The target is a RICIN domain-containing protein from Streptomyces iranensis, and the sequence used here may be just one domain of it. The binder is a helical minibinder of 63 residues. All the structures and binding effects described here are computed, and none has been measured.

Target sequence: MSHKLKWTLRVNLAAVITATTTVGLFASDASAANNTFIRNLSYNQCIASLNNHAGLTAKYCRSGNPLHLWDRRGATIRMAHTNICLDSNSAGDVYIRGCNGGKYQKWTYPAGNYVRNAKTGKYLTQHGPAIEAWGGKSNAGKWKFSGGN

Starting binder sequence: MTEKEKDEVIERAFALLNRPLSEEEKEKLKKNPELVKKLSEAMQTPNDLPELQKKIRELLKKY

In silico complex, binder last:
Amino acid sequence: MSHKLKWTLRVNLAAVITATTTVGLFASDASAANNTFIRNLSYNQCIASLNNHAGLTAKYCRSGNPLHLWDRRGATIRMAHTNICLDSNSAGDVYIRGCNGGKYQKWTYPAGNYVRNAKTGKYLTQHGPAIEAWGGKSNAGKWKFSGGN
Amino acid sequence: MTEKEKDEVIERAFALLNRPLSEEEKEKLKKNPELVKKLSEAMQTPNDLPELQKKIRELLKKY
């Protein structure tokens, strides 16, 4: 005769399970709206879309305006709450365009706060008010995705 | 859609147009659930910024 019913029902099983559930609930995932600035670490300015234009500029950071806020979704960087993607070309121009799934709209994040175009290998870089993709790493090519609201 | 979700859709549409939005105008627009739905759909469609702005203006004018 097996005695299966003793002593096991008093165990506080909730404590074991809670550790696993809290790990899965951290911060926005890559597909969620991140709604952040893209802030240059050298100039403390943010990437902004020009109103009714494909062009970009560096400006002081302004919360609440989707022209100044961005979502990181997978390898893409999109204007907040849209499917308008950060895009580039072989010349190193950087602009916005409707998301098309192409490799010019895909970005990687090498160590040191860089943002690198997956197609060209060039680095997102600020030169004065200009935003471009530059062939080498520099302090002007270091960015932080943070803030916003 | 919840009331909060409707608010966010309308607020984003006006922000994308760089247009001010009064509380009275927002409440008036929320009374049209088809408008709110179409604005949400437009923002979720891949598009260039000028074309999205044009679509939003057309929707706001039509409804």

The site on the target includes helical residues P66 and L67, strand residues N35, M79, I84, I96 and G98, and loop residues N51, N52, L69, A80, H81, T82, N83 and C99. Each mutant is made from, and compared with, the best design so far, called the reference. Replacements are always in the binder. The first reference is the starting design, which cannot be placed reliably on the target.

What does P46M/D48E do? The modelled interaction gets weaker. These loop replacements remove a rigid proline and lengthen an acidic side chain. Neither the mutant nor the reference has a dependable binding position, so there are no contacts to explain the difference.

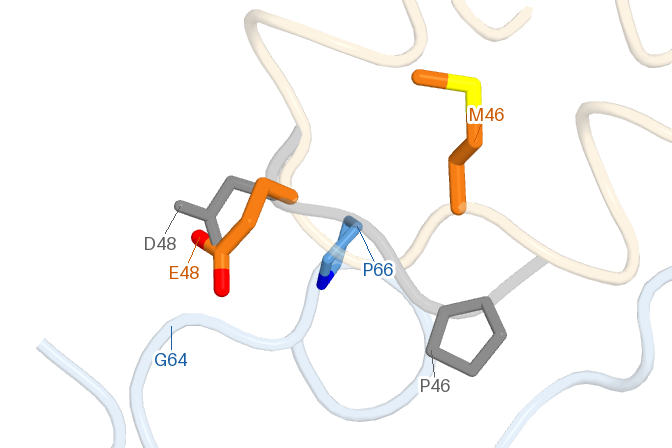
P46M/D48E near target G64 and P66, with the old binder overlaid on the new pose; old side chains are gray, new ones orange and target residues blue. Only one of the repeated predictions is pictured each time, with dashes for its possible hydrogen bonds; the text goes by what most predictions agree on, which may be fewer bonds.

How does L16R/Q53E fare? It is predicted to be damaging. The pair adds a positive charge to helix 1 and a negative charge to helix 4. The placement remains uncertain, so the loss cannot be traced to any contact or to either replacement.

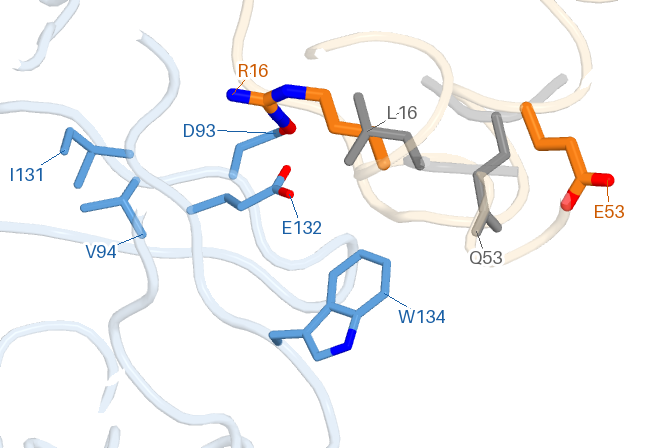
L16R/Q53E near target D93, V94, I131, E132 and W134, with the old binder overlaid on the new pose.

What happens with R12M in helix 1? The modelled interaction gets stronger. The binder now takes up a well-defined position, with M12 resting against target P66 and A80. Methionine is flexible and uncharged, which probably suits this nonpolar patch better than the charged arginine does. R12M is carried forward in the new reference.

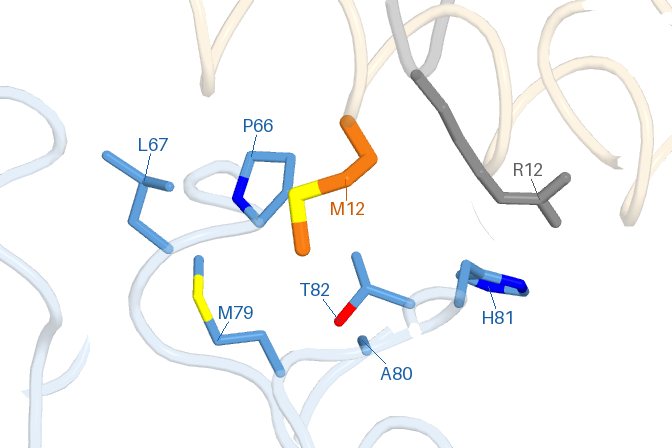
R12M with target P66, L67 and M79 through T82.

And M43F, in helix 3? This replacement is predicted to be damaging. In the reference, M43 lies against target H81 and T82, while its backbone forms a hydrogen bond with the backbone of target N83. With phenylalanine there, the binder can no longer be placed with confidence. A broad, rigid ring may be hard to fit so close to the target's loop.

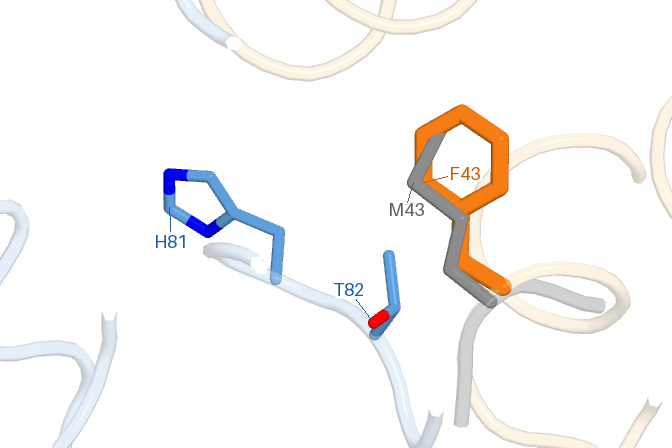
M43F with target H81 and T82.

What is the effect of Q44R, also in helix 3? It is predicted to be advantageous. Q44 makes hydrogen bonds to target R73 and the backbone of H81, and its own backbone bonds to N83. R44 instead leans on H81 and brings a positive charge close to R73, which would normally be unfavorable.

The gain may come from shifts elsewhere. Binder E8 now meets target N35, V9 meets H81, and the L16 backbone bonds to N51. In exchange, binder P46 draws away from target N83 and C99, and D48 loses its bond to the G98 backbone. Helix 1 seems to settle at the expense of the loop. The reference becomes R12M/Q44R.

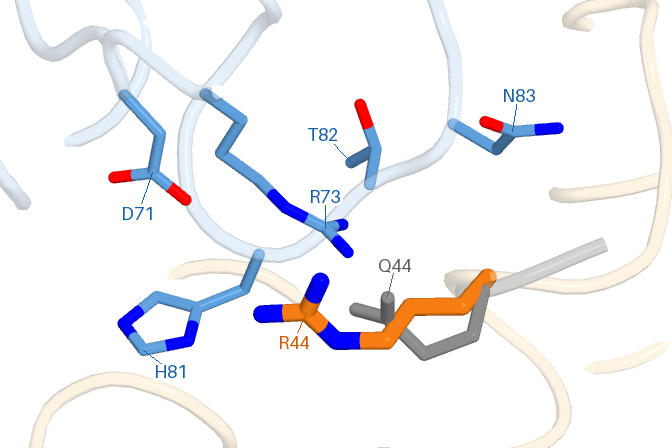
Q44R with target D71, R73, H81, T82 and N83.

What follows from M12L? The modelled interaction gets much weaker. Leucine still touches target P66 but loses A80, and the helix 1 contacts just gained by binder E8, V9 and L16 disappear. Binder M43, P46 and D48 regain contacts with target T82, C99 and G98, without making up the loss. Leucine is nonpolar too, but its shorter, branched shape apparently cannot span the patch.

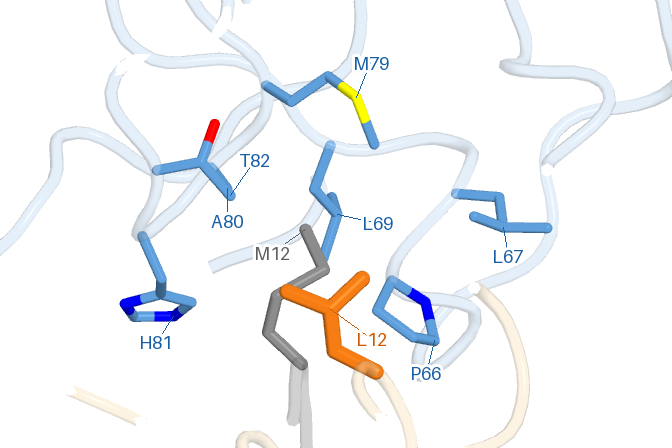
M12L with target P66, L67, L69 and M79 through T82.

How does E11F/N18D compare? The pair is predicted to be damaging. In helix 1, F11 only grazes target P66, as E11 does. In the following loop, D18 keeps a hydrogen bond to target N51 and rests against it. Farther away, the binder shifts much as with M12L, regaining contacts at M43, P46 and D48 while losing the E8 packing against target N35 and the L16 backbone bond to N51. That shift may account for the loss, but neither replacement can be singled out.

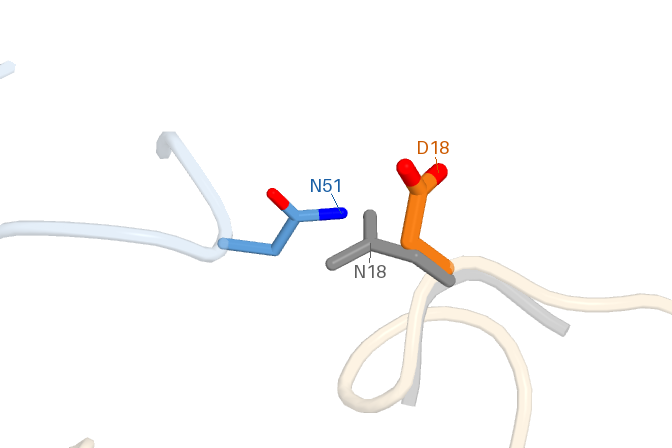
N18D with target N51.

What does M12A do? The modelled interaction becomes far weaker, and the binder no longer has a well-defined position. Alanine's methyl group is presumably too short to cover target P66 and A80 as methionine does. Being nonpolar and favoring a helix is not enough here.

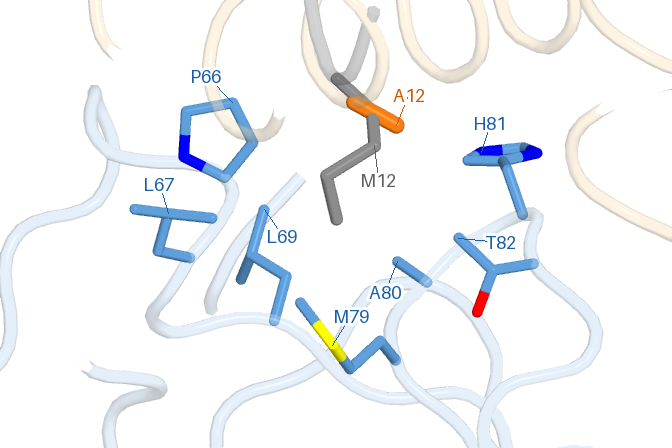
M12A overlaid on the reference pose, with target P66, L67, L69 and M79 through T82.

What about E8L/D48M? This mutant is predicted to be highly damaging. In the reference, E8 of helix 1 lies against target N35 and H81 and forms hydrogen bonds with both, whereas loop residue D48 only brushes target I84. The mutant has no reliable placement. Leucine's side chain cannot make those bonds, so E8L is the likelier cause, although it is not tested alone.

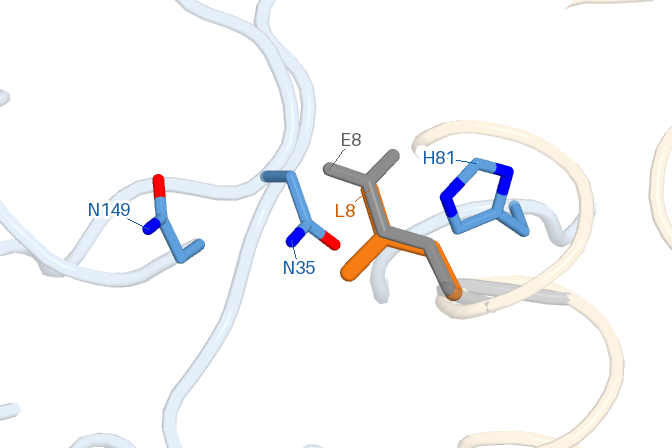
E8L overlaid on the reference pose, with target N35, H81 and N149.

What happens when R44E reverses a charge? The modelled interaction weakens sharply. R44 rests on target H81 near the positive R73, so glutamate might seem a natural partner, yet the binder's position becomes uncertain. The contacts do not explain this well. Arginine's long side chain may fit the surface better, or the nearby target D71 may disfavor another acid.

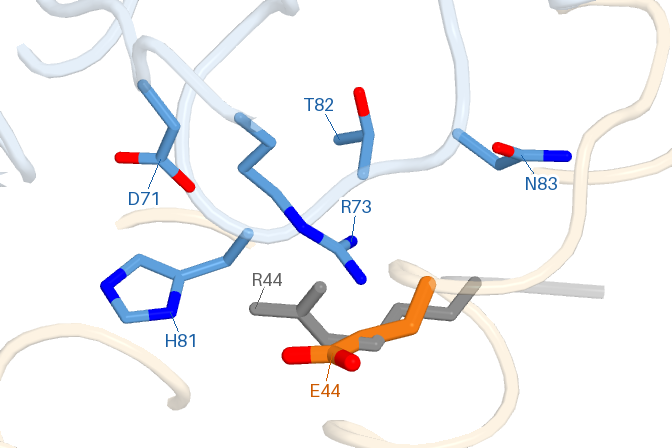
R44E overlaid on the reference pose, with target D71, R73, H81, T82 and N83.

How does the loop respond to P46Y/N47M? The pair is predicted to be advantageous. P46 skims target N83, and Y46 makes only light contact with N83 and I84. M47 preserves the hydrogen bond that the N47 backbone makes to the backbone of target G98, and it adds packing against G98 and C99. Binder L52 loses touch with target T82. The added nonpolar contact is a plausible source of the gain, but the two replacements are not separated. Both are carried forward, making the reference R12M/Q44R/P46Y/N47M.

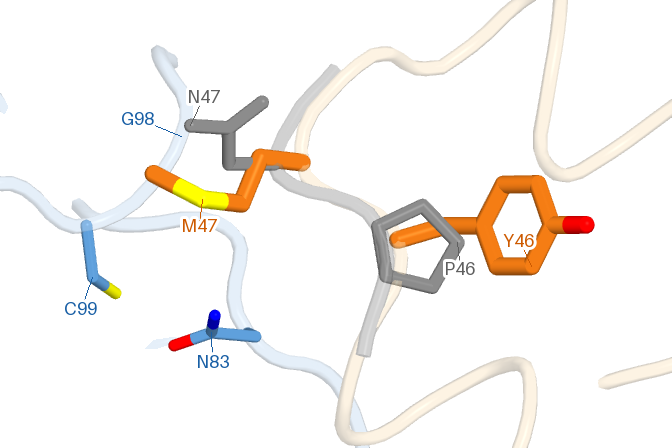
P46Y/N47M with target N83, G98 and C99.

What comes of Q53M in helix 4? The modelled interaction is much weaker. Q53 forms a hydrogen bond with target N51, while M53 only grazes N52. Binder L16 and L49 also lose their contacts with N51, and M47 loses its backbone bond to target G98. New contacts from binder N18 to N51 and from R44 to H81 do not compensate. The glutamine amide probably helps hold this side of the interface in place.

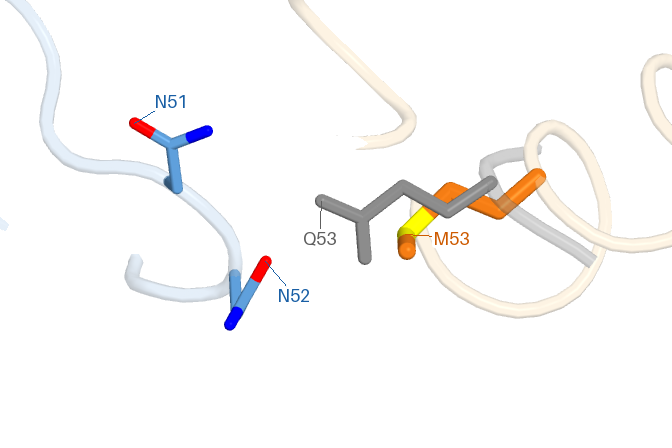
Q53M with target N51 and N52.

How does N18L/M43N fare? It is predicted to be very damaging, and no trustworthy placement remains. N18L removes a side chain that bonds to target N51. M43N puts a short, polar group where methionine lies against target H81. Either change could unsettle the interface, and this mutant cannot tell them apart.

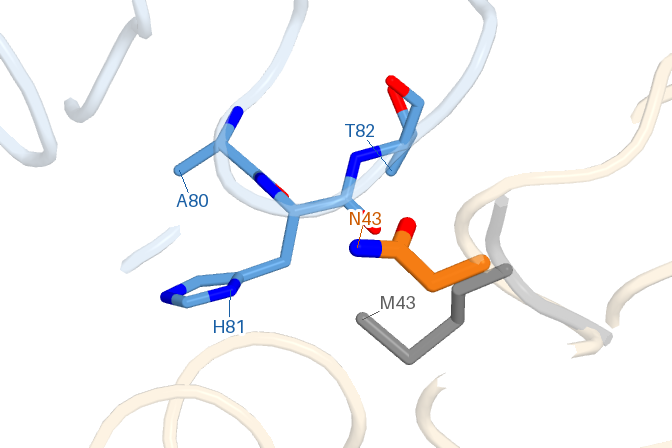
M43N overlaid on the reference pose, with target A80, H81 and T82.

What does M43A do by itself? The modelled interaction gets far weaker. A43 keeps the backbone hydrogen bond to target N83, but touches T82 in place of H81. Binder L49 gains contact with target M79, while A15 leaves L67 and N18 loses its bond to N51. The backbone bond alone is evidently not enough, and methionine's reach to H81 may help orient the whole binder.

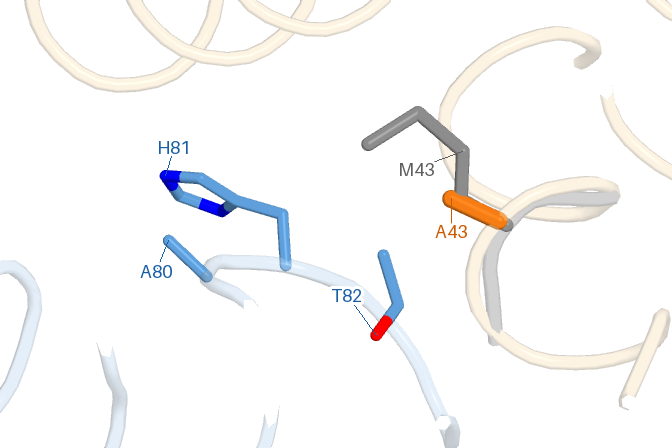
M43A with target A80, H81 and T82.

And Y46R/Q53R? The prediction is that this pair is severely damaging, with the binder's position left unresolved. Y46 has only slight contact with target N83 and I84, whereas Q53 bonds to target N51. Given the result for Q53M, losing glutamine is a reasonable suspect, but the new charge at position 46 may also contribute.

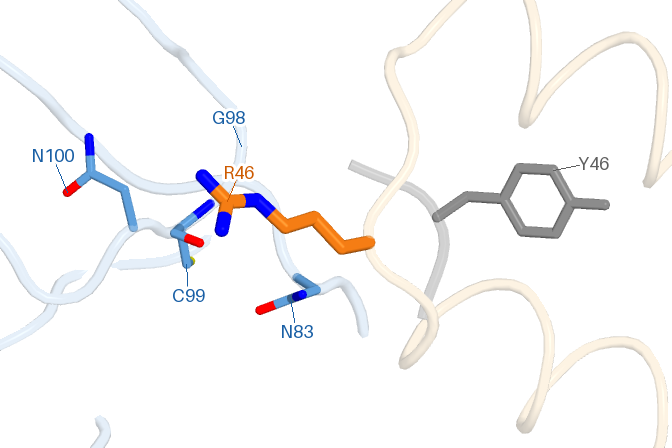
Y46R overlaid on the reference pose, with target N83, G98, C99 and N100.

What is the outcome of M43I? The modelled interaction weakens greatly, and the binder cannot be placed reliably. Isoleucine is nonpolar and similar in size to methionine, but it branches next to the backbone. Together with the phenylalanine and alanine results, this suggests that lying against target H81 while the backbone bonds to N83 calls for a long, slender side chain.

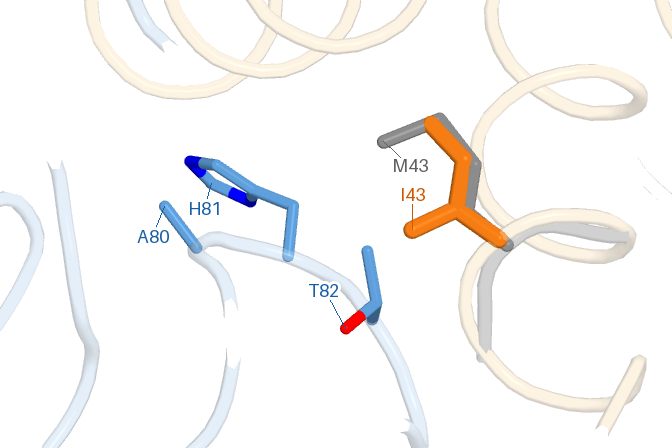
M43I overlaid on the reference pose, with target A80, H81 and T82.

How does N18L/R44S behave? It is predicted to be strongly damaging. L18 rests against target N51 but cannot make the hydrogen bond that N18 does. At position 44, arginine in this reference and serine in the mutant both make only glancing contact with target H81 and N83. The lost bond is the clearest difference, though an effect of shortening residue 44 cannot be excluded.

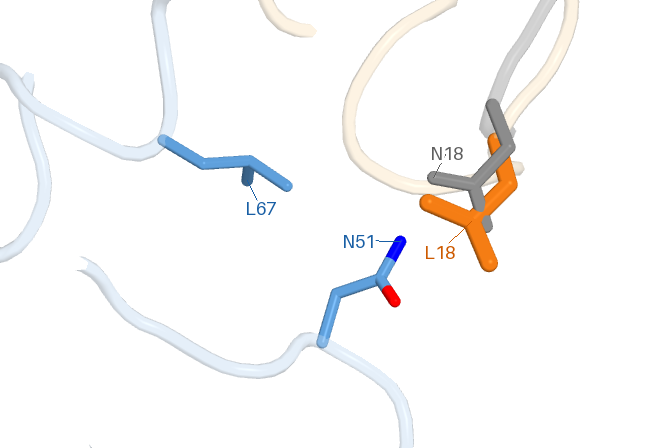
N18L with target N51 and L67.

What does L16G/M43A bring? The modelled interaction is far weaker, with no settled binding position. L16 bonds to target N51 through its backbone, which glycine could also do, although glycine tends to loosen a helix. M43A removes the side chain that reaches target H81. Since M43A alone is already predicted to be very damaging, the role of L16G remains unclear.

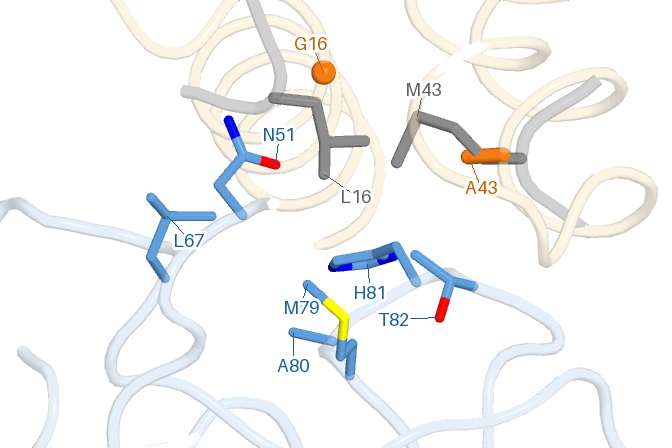
L16G/M43A overlaid on the reference pose, with target N51, L67 and M79 through T82.

What happens with M12F? The modelled interaction gets much weaker. F12 keeps the contacts with target P66 and A80 and adds T82, and the binder's R44 backbone gains a bond to N83. However, binder E8 loses its packing against target N35, V9 leaves H81, and N18 loses its bond to N51. The bulky ring seems to displace helix 1, so more contact at one position comes at a cost to its neighbors.

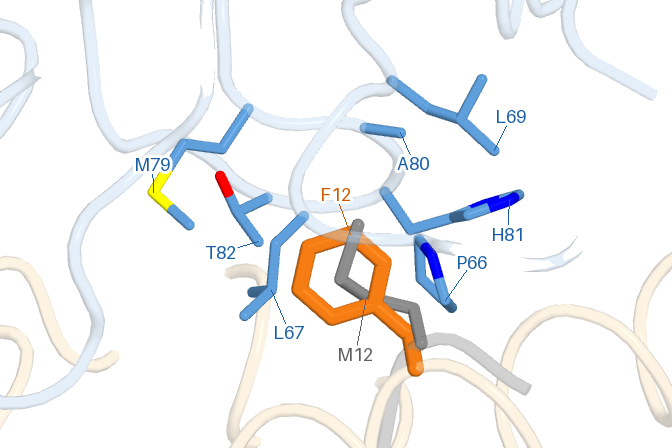
M12F with target P66, L67, L69 and M79 through T82.

The best design overall is R12M/Q44R/P46Y/N47M. It has a confidently modelled interface and is predicted to bind far more strongly than the starting design.

Final binder sequence: MTEKEKDEVIEMAFALLNRPLSEEEKEKLKKNPELVKKLSEAMRTYMDLPELQKKIRELLKKY

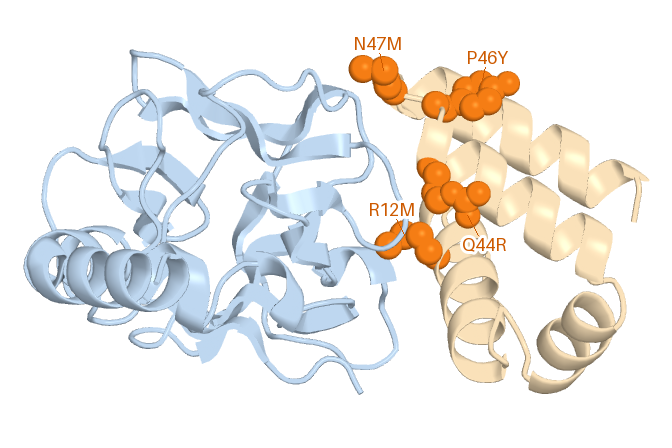
The whole final complex, with the target in pale blue, the binder in pale orange and the side chains that differ from the start as orange spheres.

For this target, the predictions favor long, flexible, nonpolar side chains at two binder positions: M12 across target P66 and A80, and M43 against target H81. Smaller, branched and aromatic alternatives are best avoided at both. Binder V9, A15 and L49 add nonpolar contacts with target H81, P66/L67 and N51/I84, respectively.

The predictions also favor hydrogen-bonding side chains around those contacts, with binder E8 facing target N35 and H81, and N18 and Q53 facing target N51. Nonpolar replacements at these positions look unfavorable, though only Q53 is tested alone. Backbone bonds from binder L16, M43 and M47 to target N51, N83 and G98 are worth preserving. Y46 and M47 are favored as a pair, with methionine lying over target G98 and C99. At position 44, arginine is preferred to glutamine and glutamate despite the nearby target R73, so charge alone is a poor guide there.